The target is a WYL domain-containing protein from Myxococcota.

Target sequence: MDPKNRRRHRVFATKHTEYHLRADECVGVRDRTTGAWLRRHAALRLRAVQLPPIGADAEWIGRRLQFWGYATDVTTSPVTEVMRPELHALAHYVSGVRSGEIAA

Starting nanobody (both chains are numbered sequentially): QVQLQESGGGLVQPGGSLRLSCAASGSTSGISSMGWYRQAPGKQRELVAAINSGGSTFYADSVKGRFTISRDNAKNTVYLQMNSLKPEDTAVYYCTAFDSRTRKDYWGQGTQVTVSS

All structures, and every judgement of whether a mutation strengthens, weakens or maintains binding, are computed rather than measured.

Round 1 mutates the nanobody's serine 33 to asparagine, asparagine 52 to aspartate, phenylalanine 58 to leucine and phenylalanine 98 to tryptophan. The modelled interface deteriorates sharply, with no reliable binding pose. The first three original residues all lie against target Trp68, so disturbing that shared contact is a plausible cause.

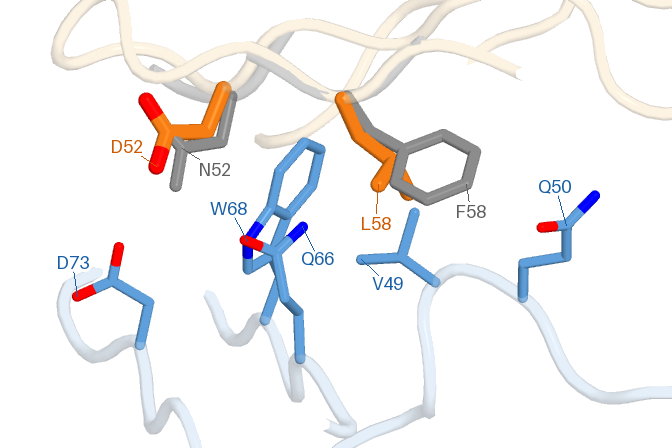
Phenylalanine 58 to leucine and asparagine 52 to aspartate are overlaid on the parent pose near target Val49, Trp68 and Asp73, with old side chains gray, new ones orange and target residues blue. The close-ups each come from a single predicted structure, whose polar contacts are dashed; the text counts only contacts that most of the models share.

Round 2 changes serine 53 to tyrosine, phenylalanine 98 to threonine and arginine 103 to lysine, and the modelled interface improves. In CDR2, Tyr53 packs against target Tyr70, which serine only grazed, and their backbones hydrogen-bond. In CDR3, Lys103 keeps arginine's salt bridge to target Glu25 and hydrogen bond to the Arg45 backbone, adding a backbone hydrogen bond to Arg47. Nanobody Asn52 gains contacts with target Ala71 and Thr72. Together these gains appear to outweigh the packing on target Arg47 lost with Phe98. This variant becomes the parent sequence.

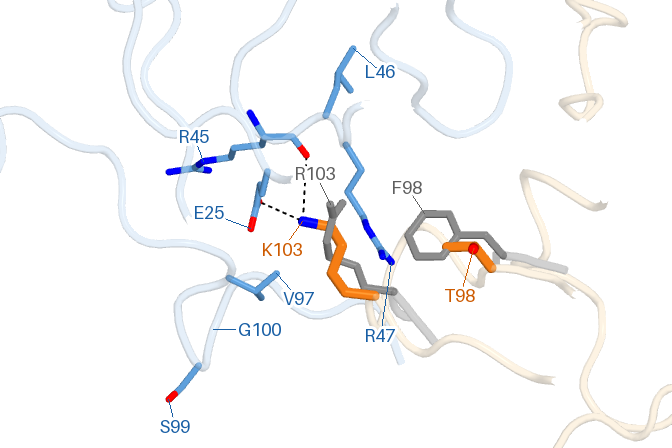
Arginine 103 to lysine and phenylalanine 98 to threonine are shown with target Glu25, Arg45 and Arg47.

Round 3 combines serine 32 to glutamine, serine 33 to proline, isoleucine 51 to phenylalanine and tyrosine 53 to glutamate. A large deterioration of the modelled interface follows. The original residues border target Trp68 and Tyr70, where added bulk or charge may fit poorly, but without a dependable pose no mutation can be singled out.

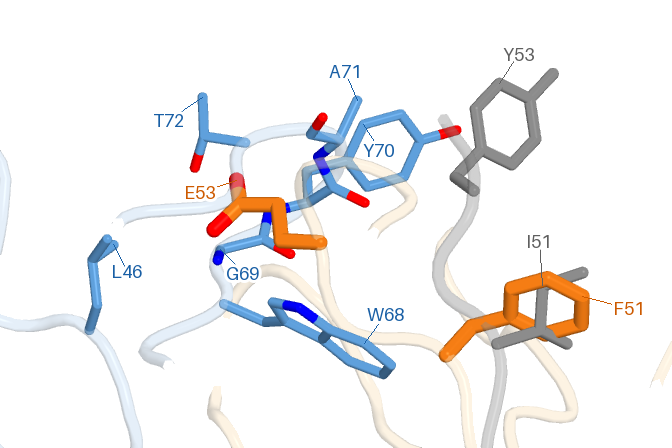
Tyrosine 53 to glutamate and isoleucine 51 to phenylalanine are overlaid on the parent pose near target Trp68 and Tyr70.

In round 4, glycine 30 to leucine, serine 32 to isoleucine, threonine 98 to serine and aspartate 105 to asparagine cause the modelled interface to deteriorate markedly. Ile32 extends CDR1 packing to target Gly69, but neutral Asn105 loses the salt bridge to target Arg47. Nanobody Asn52 also lets go of target Ala71 and Thr72. The added packing seems a poor exchange for these polar contacts.

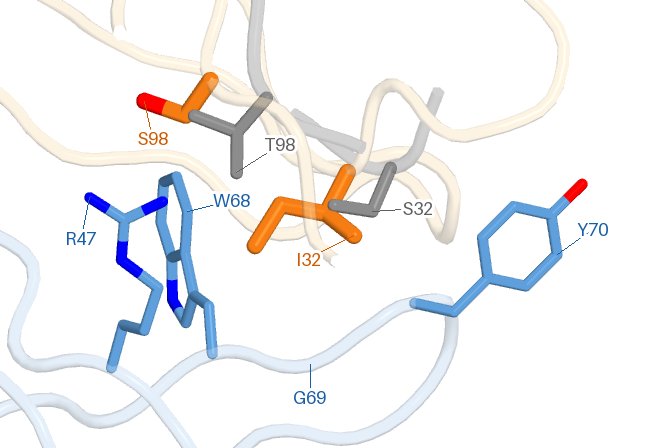
Serine 32 to isoleucine and threonine 98 to serine are shown with target Arg47, Gly69 and Tyr70.

Round 5 takes tyrosine 53 to serine, arginine 101 to aspartate and lysine 103 to phenylalanine. The modelled interface deteriorates severely. Phe103 rests against target Glu25 and Arg47, but its uncharged ring can neither pair with Glu25 nor donate lysine's hydrogen bond to the Arg45 backbone, a likely cost. Ser53 still contacts target Tyr70, and position 101 is peripheral before and after.

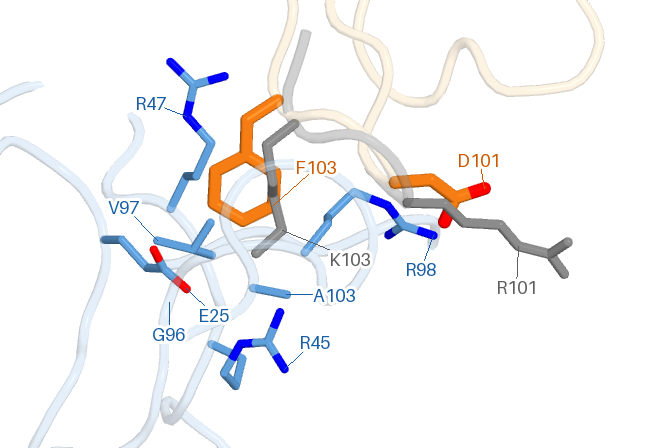
Lysine 103 to phenylalanine and arginine 101 to aspartate are shown with target Glu25, Arg45, Arg47 and Arg98.

With isoleucine 31 to tyrosine, asparagine 52 to tyrosine and aspartate 105 to serine in round 6, the modelled interface deteriorates greatly and no credible pose remains. Asn52 fits between target Trp68 and Ala71 and hydrogen-bonds to the Thr72 backbone, an arrangement a large ring probably cannot reproduce. Serine also lacks the charge that paired with target Arg47.

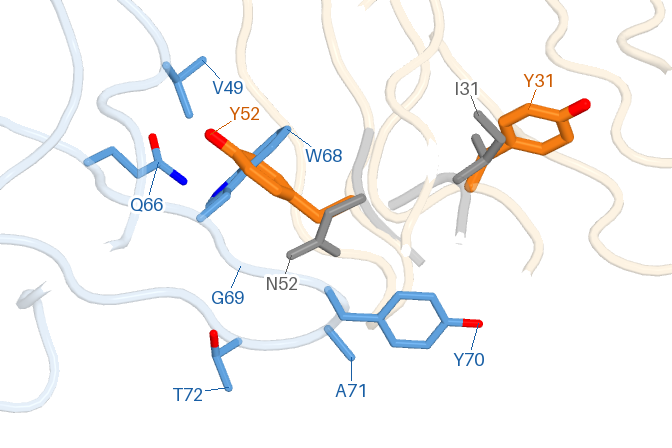
Asparagine 52 to tyrosine and isoleucine 31 to tyrosine are overlaid on the parent pose near target Trp68, Tyr70 and Thr72.

Round 7 introduces serine 32 to tyrosine, threonine 57 to lysine, phenylalanine 58 to tryptophan and serine 100 to tryptophan, and the modelled interface deteriorates. Trp58 keeps phenylalanine's partners, while Tyr32 and Trp100 add packing around target Tyr70. However, nanobody Asn52 and Tyr53 lose their hydrogen bonds to the target backbone, suggesting that the larger rings displace CDR2.

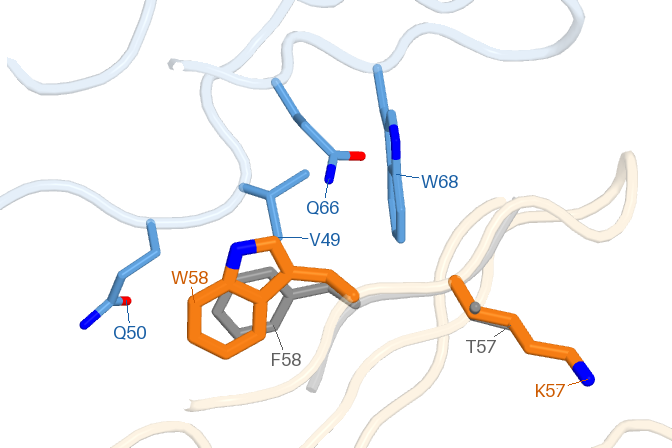
Phenylalanine 58 to tryptophan and threonine 57 to lysine are shown with target Val49, Gln50, Gln66 and Trp68.

Round 8 tests serine 33 to aspartate, isoleucine 51 to alanine, asparagine 52 to aspartate and tyrosine 53 to asparagine. Deterioration of the modelled interface is large, leaving no trustworthy pose. Two carboxylates replace neutral residues that lay against target Trp68, where burying charge is probably costly. Aspartate also lacks asparagine's side-chain hydrogen-bond donor.

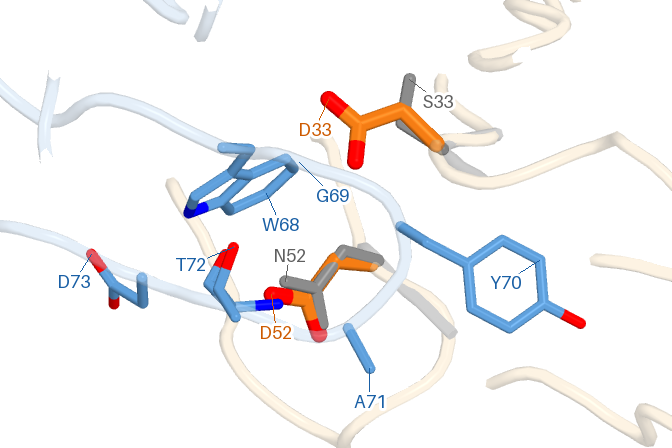
Asparagine 52 to aspartate and serine 33 to aspartate are overlaid on the parent pose near target Trp68, Thr72 and Asp73.

Round 9 changes serine 33 to proline, isoleucine 51 to threonine, tyrosine 53 to alanine and threonine 98 to phenylalanine. The modelled interface improves. Pro33 offers target Trp68 a compact nonpolar ring, Ala53 keeps the backbone hydrogen bond to target Tyr70, and Phe98 restores packing on target Arg47. Thr51 remains marginal. Nanobody Ser32 and Asn52 gain hydrogen bonds to the backbones of target Tyr70 and Gly69, respectively, although Lys103 loses its bond to Arg47. A closer fit around this target loop may explain the gain, and proline 33 is evidently tolerated despite round 3. All four mutations enter the parent sequence.

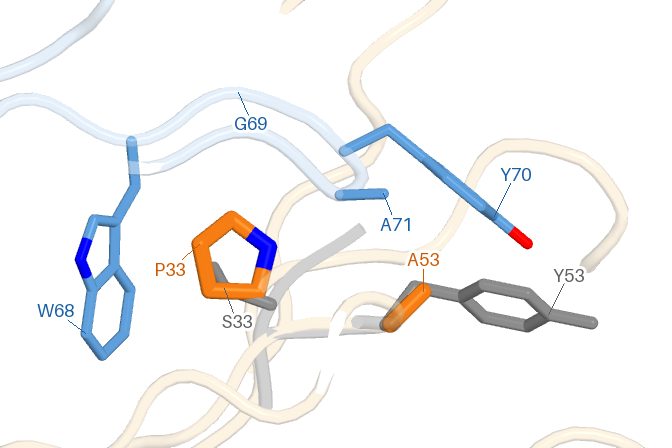
Tyrosine 53 to alanine and serine 33 to proline are shown with target Trp68, Gly69 and Tyr70.

In round 10, serine 32 to phenylalanine, glycine 54 to tyrosine and phenylalanine 58 to histidine bring a steep deterioration of the modelled interface, with no reliable pose. Phe32 lacks serine's hydroxyl, and Tyr54 may crowd target Tyr70 and Ala71. Histidine is also more polar than the ring that covered target Val49, Gln50 and Trp68.

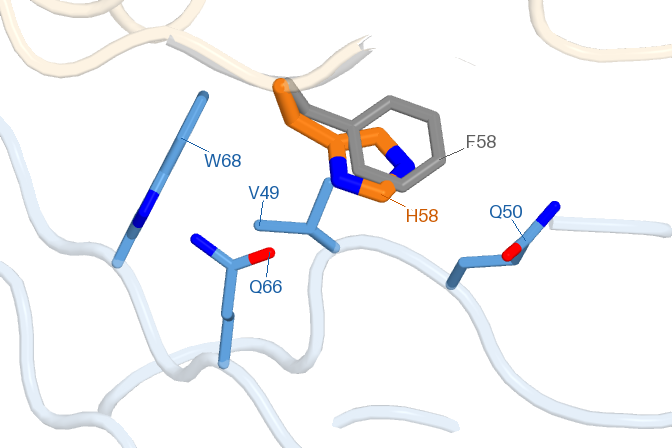
Phenylalanine 58 to histidine is overlaid on the parent pose near target Val49, Gln50 and Trp68.

Round 11 mutates alanine 53 to tryptophan, phenylalanine 98 to glutamate and aspartate 105 to glutamine. Here the modelled interface deteriorates. Trp53 makes the same contacts as alanine. Glu98 forms a salt bridge with target Arg47, while Gln105 loses that bridge and drifts from the target. Relocating the charge may be less favorable than giving Arg47 both an aromatic and an acidic partner.

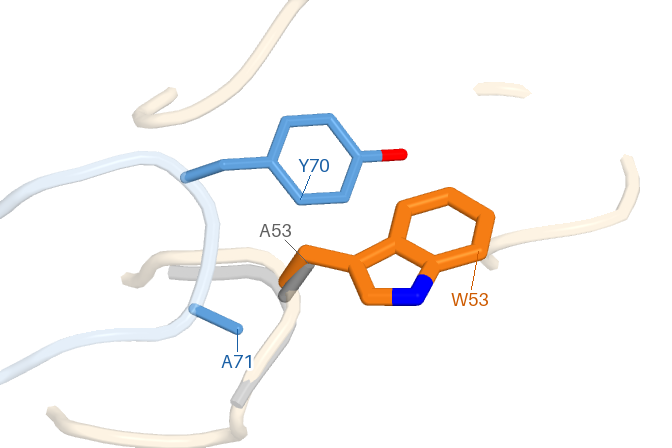
Alanine 53 to tryptophan is shown with target Tyr70 and Ala71.

After threonine 51 to isoleucine, alanine 53 to serine and serine 100 to glutamate in round 12, the modelled interface deteriorates. The mutated positions keep their contacts, and Glu100 also reaches target Gly69. The cost may be indirect: nanobody Asn52 loses its hydrogen bond to target Gly69 and its packing on Tyr70, although Ser29 gains a bond to Tyr70.

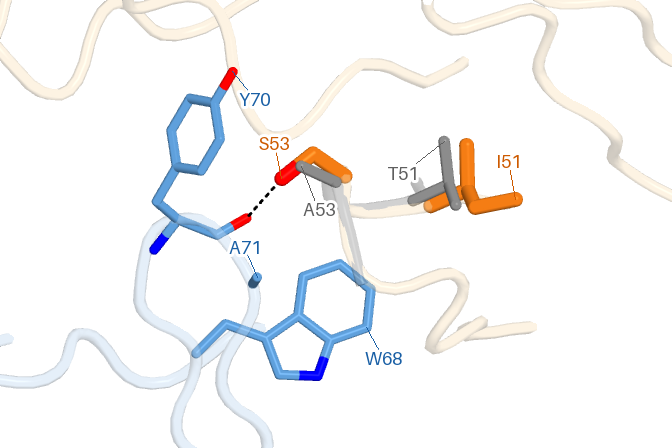
Alanine 53 to serine and threonine 51 to isoleucine are shown with target Trp68, Tyr70 and Ala71.

Round 13 combines proline 33 to asparagine, glycine 54 to aspartate, serine 56 to alanine and aspartate 105 to glycine. The modelled interface deteriorates heavily, and no convincing pose emerges. The mutations remove the hydroxyl that bonded to target Asp73 and the carboxylate that paired with target Arg47, either of which could matter.

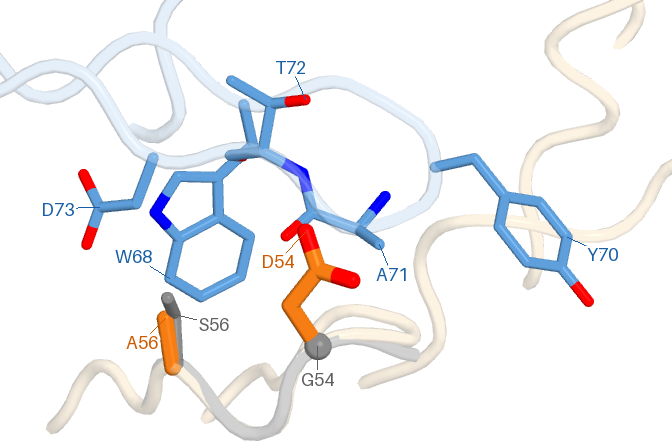
Serine 56 to alanine and glycine 54 to aspartate are overlaid on the parent pose near target Tyr70, Ala71 and Asp73.

Round 14 changes alanine 53 to leucine, glycine 54 to isoleucine and serine 56 to phenylalanine, and the modelled interface deteriorates sharply, without a dependable pose. Position 53 has accommodated larger residues, so suspicion falls more on the other two. Isoleucine may strain the CDR2 turn, and phenylalanine cannot hydrogen-bond to target Asp73.

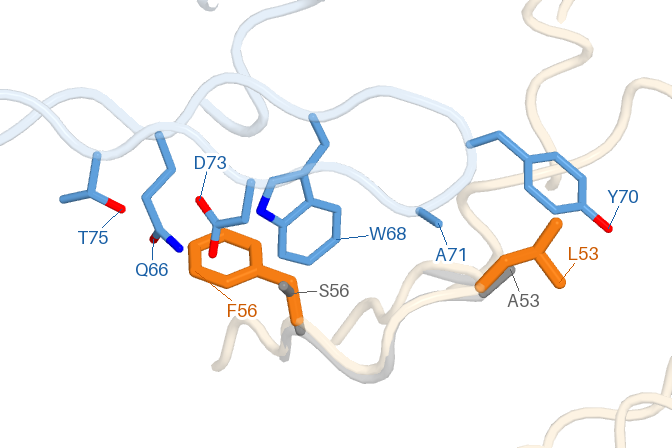
Serine 56 to phenylalanine and alanine 53 to leucine are overlaid on the parent pose near target Trp68, Tyr70 and Asp73.

In round 15, serine 56 to threonine, threonine 57 to valine, phenylalanine 58 to tyrosine and serine 100 to threonine lead the modelled interface to deteriorate. Thr56 keeps the hydrogen bond to target Asp73, and Thr100 stays against target Tyr70. Tyr58 no longer packs on target Gln50, but the contacts otherwise explain little.

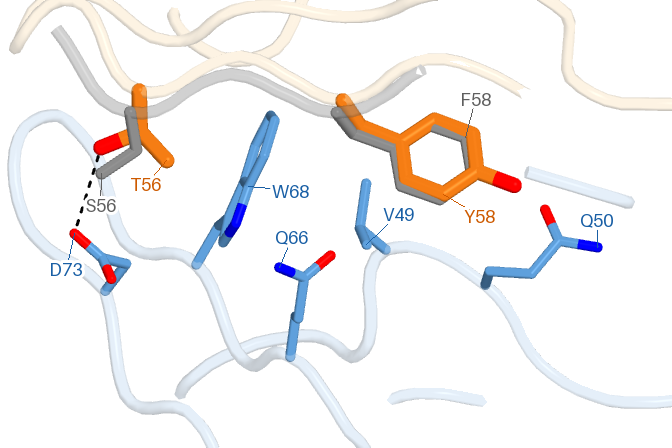
Phenylalanine 58 to tyrosine and serine 56 to threonine are shown with target Val49, Gln50, Trp68 and Asp73.

Round 16 introduces glycine 30 to proline, serine 32 to glycine, asparagine 52 to leucine and phenylalanine 58 to tyrosine. The result is a large deterioration of the modelled interface and no credible pose. Leucine approximates asparagine's size but lacks its amide, so the hydrogen bonds to the backbone of target Gly69 and Thr72 are probably forfeited. Glycine likewise removes the hydroxyl beside target Tyr70.

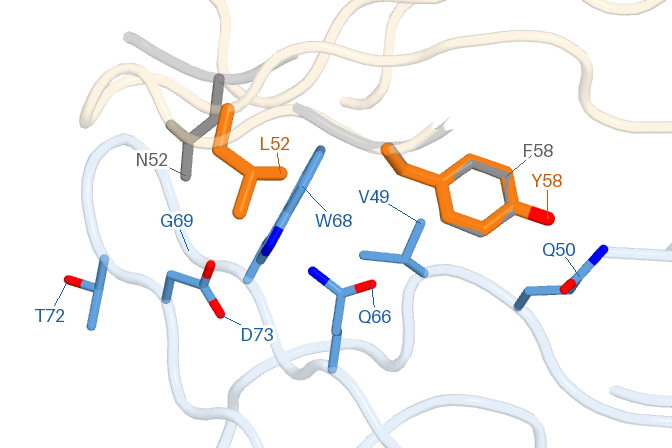
Asparagine 52 to leucine and phenylalanine 58 to tyrosine are overlaid on the parent pose near target Trp68, Gly69 and Thr72.

Round 17 takes alanine 53 to isoleucine, serine 56 to arginine and phenylalanine 58 to arginine. The modelled interface deteriorates substantially. Ile53 preserves alanine's contacts, and Arg56 forms a salt bridge with target Asp73. Arg58, however, leaves target Val49 and Gln50 for Gln66 while staying on Trp68. The new charge pair apparently cannot make up for losing aromatic cover over this largely nonpolar patch.

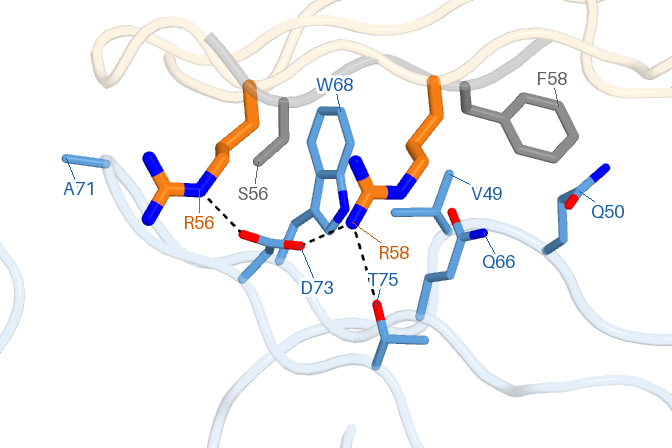
Phenylalanine 58 to arginine and serine 56 to arginine are shown with target Val49, Gln66, Trp68 and Asp73.

With alanine 50 to valine, threonine 51 to tryptophan and alanine 53 to tyrosine in round 18, the modelled interface deteriorates severely and no reliable pose is found. Tyr53 was tolerated earlier. More likely, valine crowds target Trp68 where alanine fitted, or the bulky Trp51 distorts CDR2.

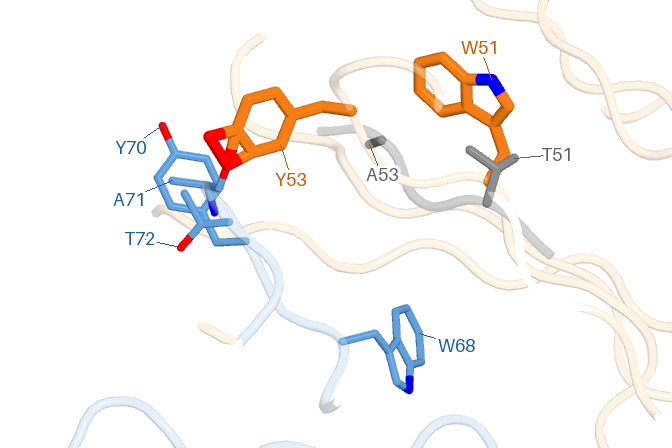
Alanine 53 to tyrosine and threonine 51 to tryptophan are overlaid on the parent pose near target Trp68, Tyr70 and Ala71.

The best design is the parent sequence from round 9, which differs from the start by serine 33 to proline, isoleucine 51 to threonine, serine 53 to alanine and arginine 103 to lysine. Its modelled interface is greatly improved over the start and is predicted with moderate confidence.

Final sequence: QVQLQESGGGLVQPGGSLRLSCAASGSTSGISPMGWYRQAPGKQRELVAATNAGGSTFYADSVKGRFTISRDNAKNTVYLQMNSLKPEDTAVYYCTAFDSRTKKDYWGQGTQVTVSS

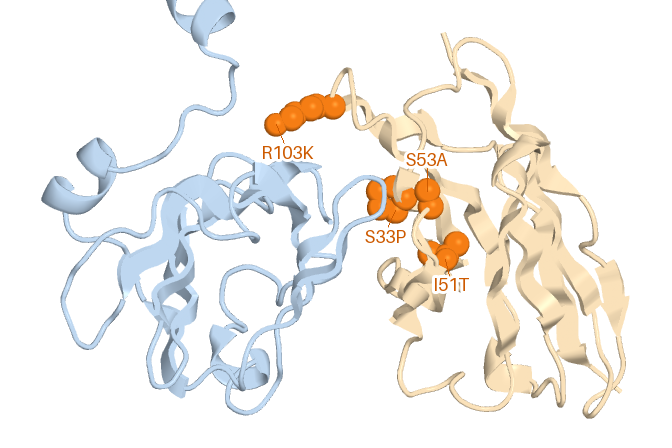
The final complex is shown with the target pale blue, the nanobody pale orange and side chains that differ from the start as orange spheres.

Because mutations always came in groups, preferences at single positions are inferences. The predictions favor compact nanobody residues around target Trp68 and the adjoining Gly69 to Ala71 loop: Pro33 and Ala50 for packing, Ser32 and Ser100 beside Tyr70, and above all Asn52, whose amide can bond to the target backbone. Position 53 bonds to target Tyr70 through its own backbone, and alanine suffices there. Nanobody Ser56 supplies a small hydroxyl for target Asp73, while Phe58 covers target Val49, Gln50 and Trp68, with framework Leu47 also against Val49.

In CDR3, the predictions favor a positive charge at 103 for target Glu25, and an aromatic ring at 98 together with a negative charge at 105 for target Arg47. They disfavor added bulk at 32, 50 and 51, added charge against target Trp68, and loss of either salt bridge. Every variant that replaces nanobody Asn52 or Gly54 lacks a reliable pose, and every one that replaces Phe58 has a poorer modelled interface.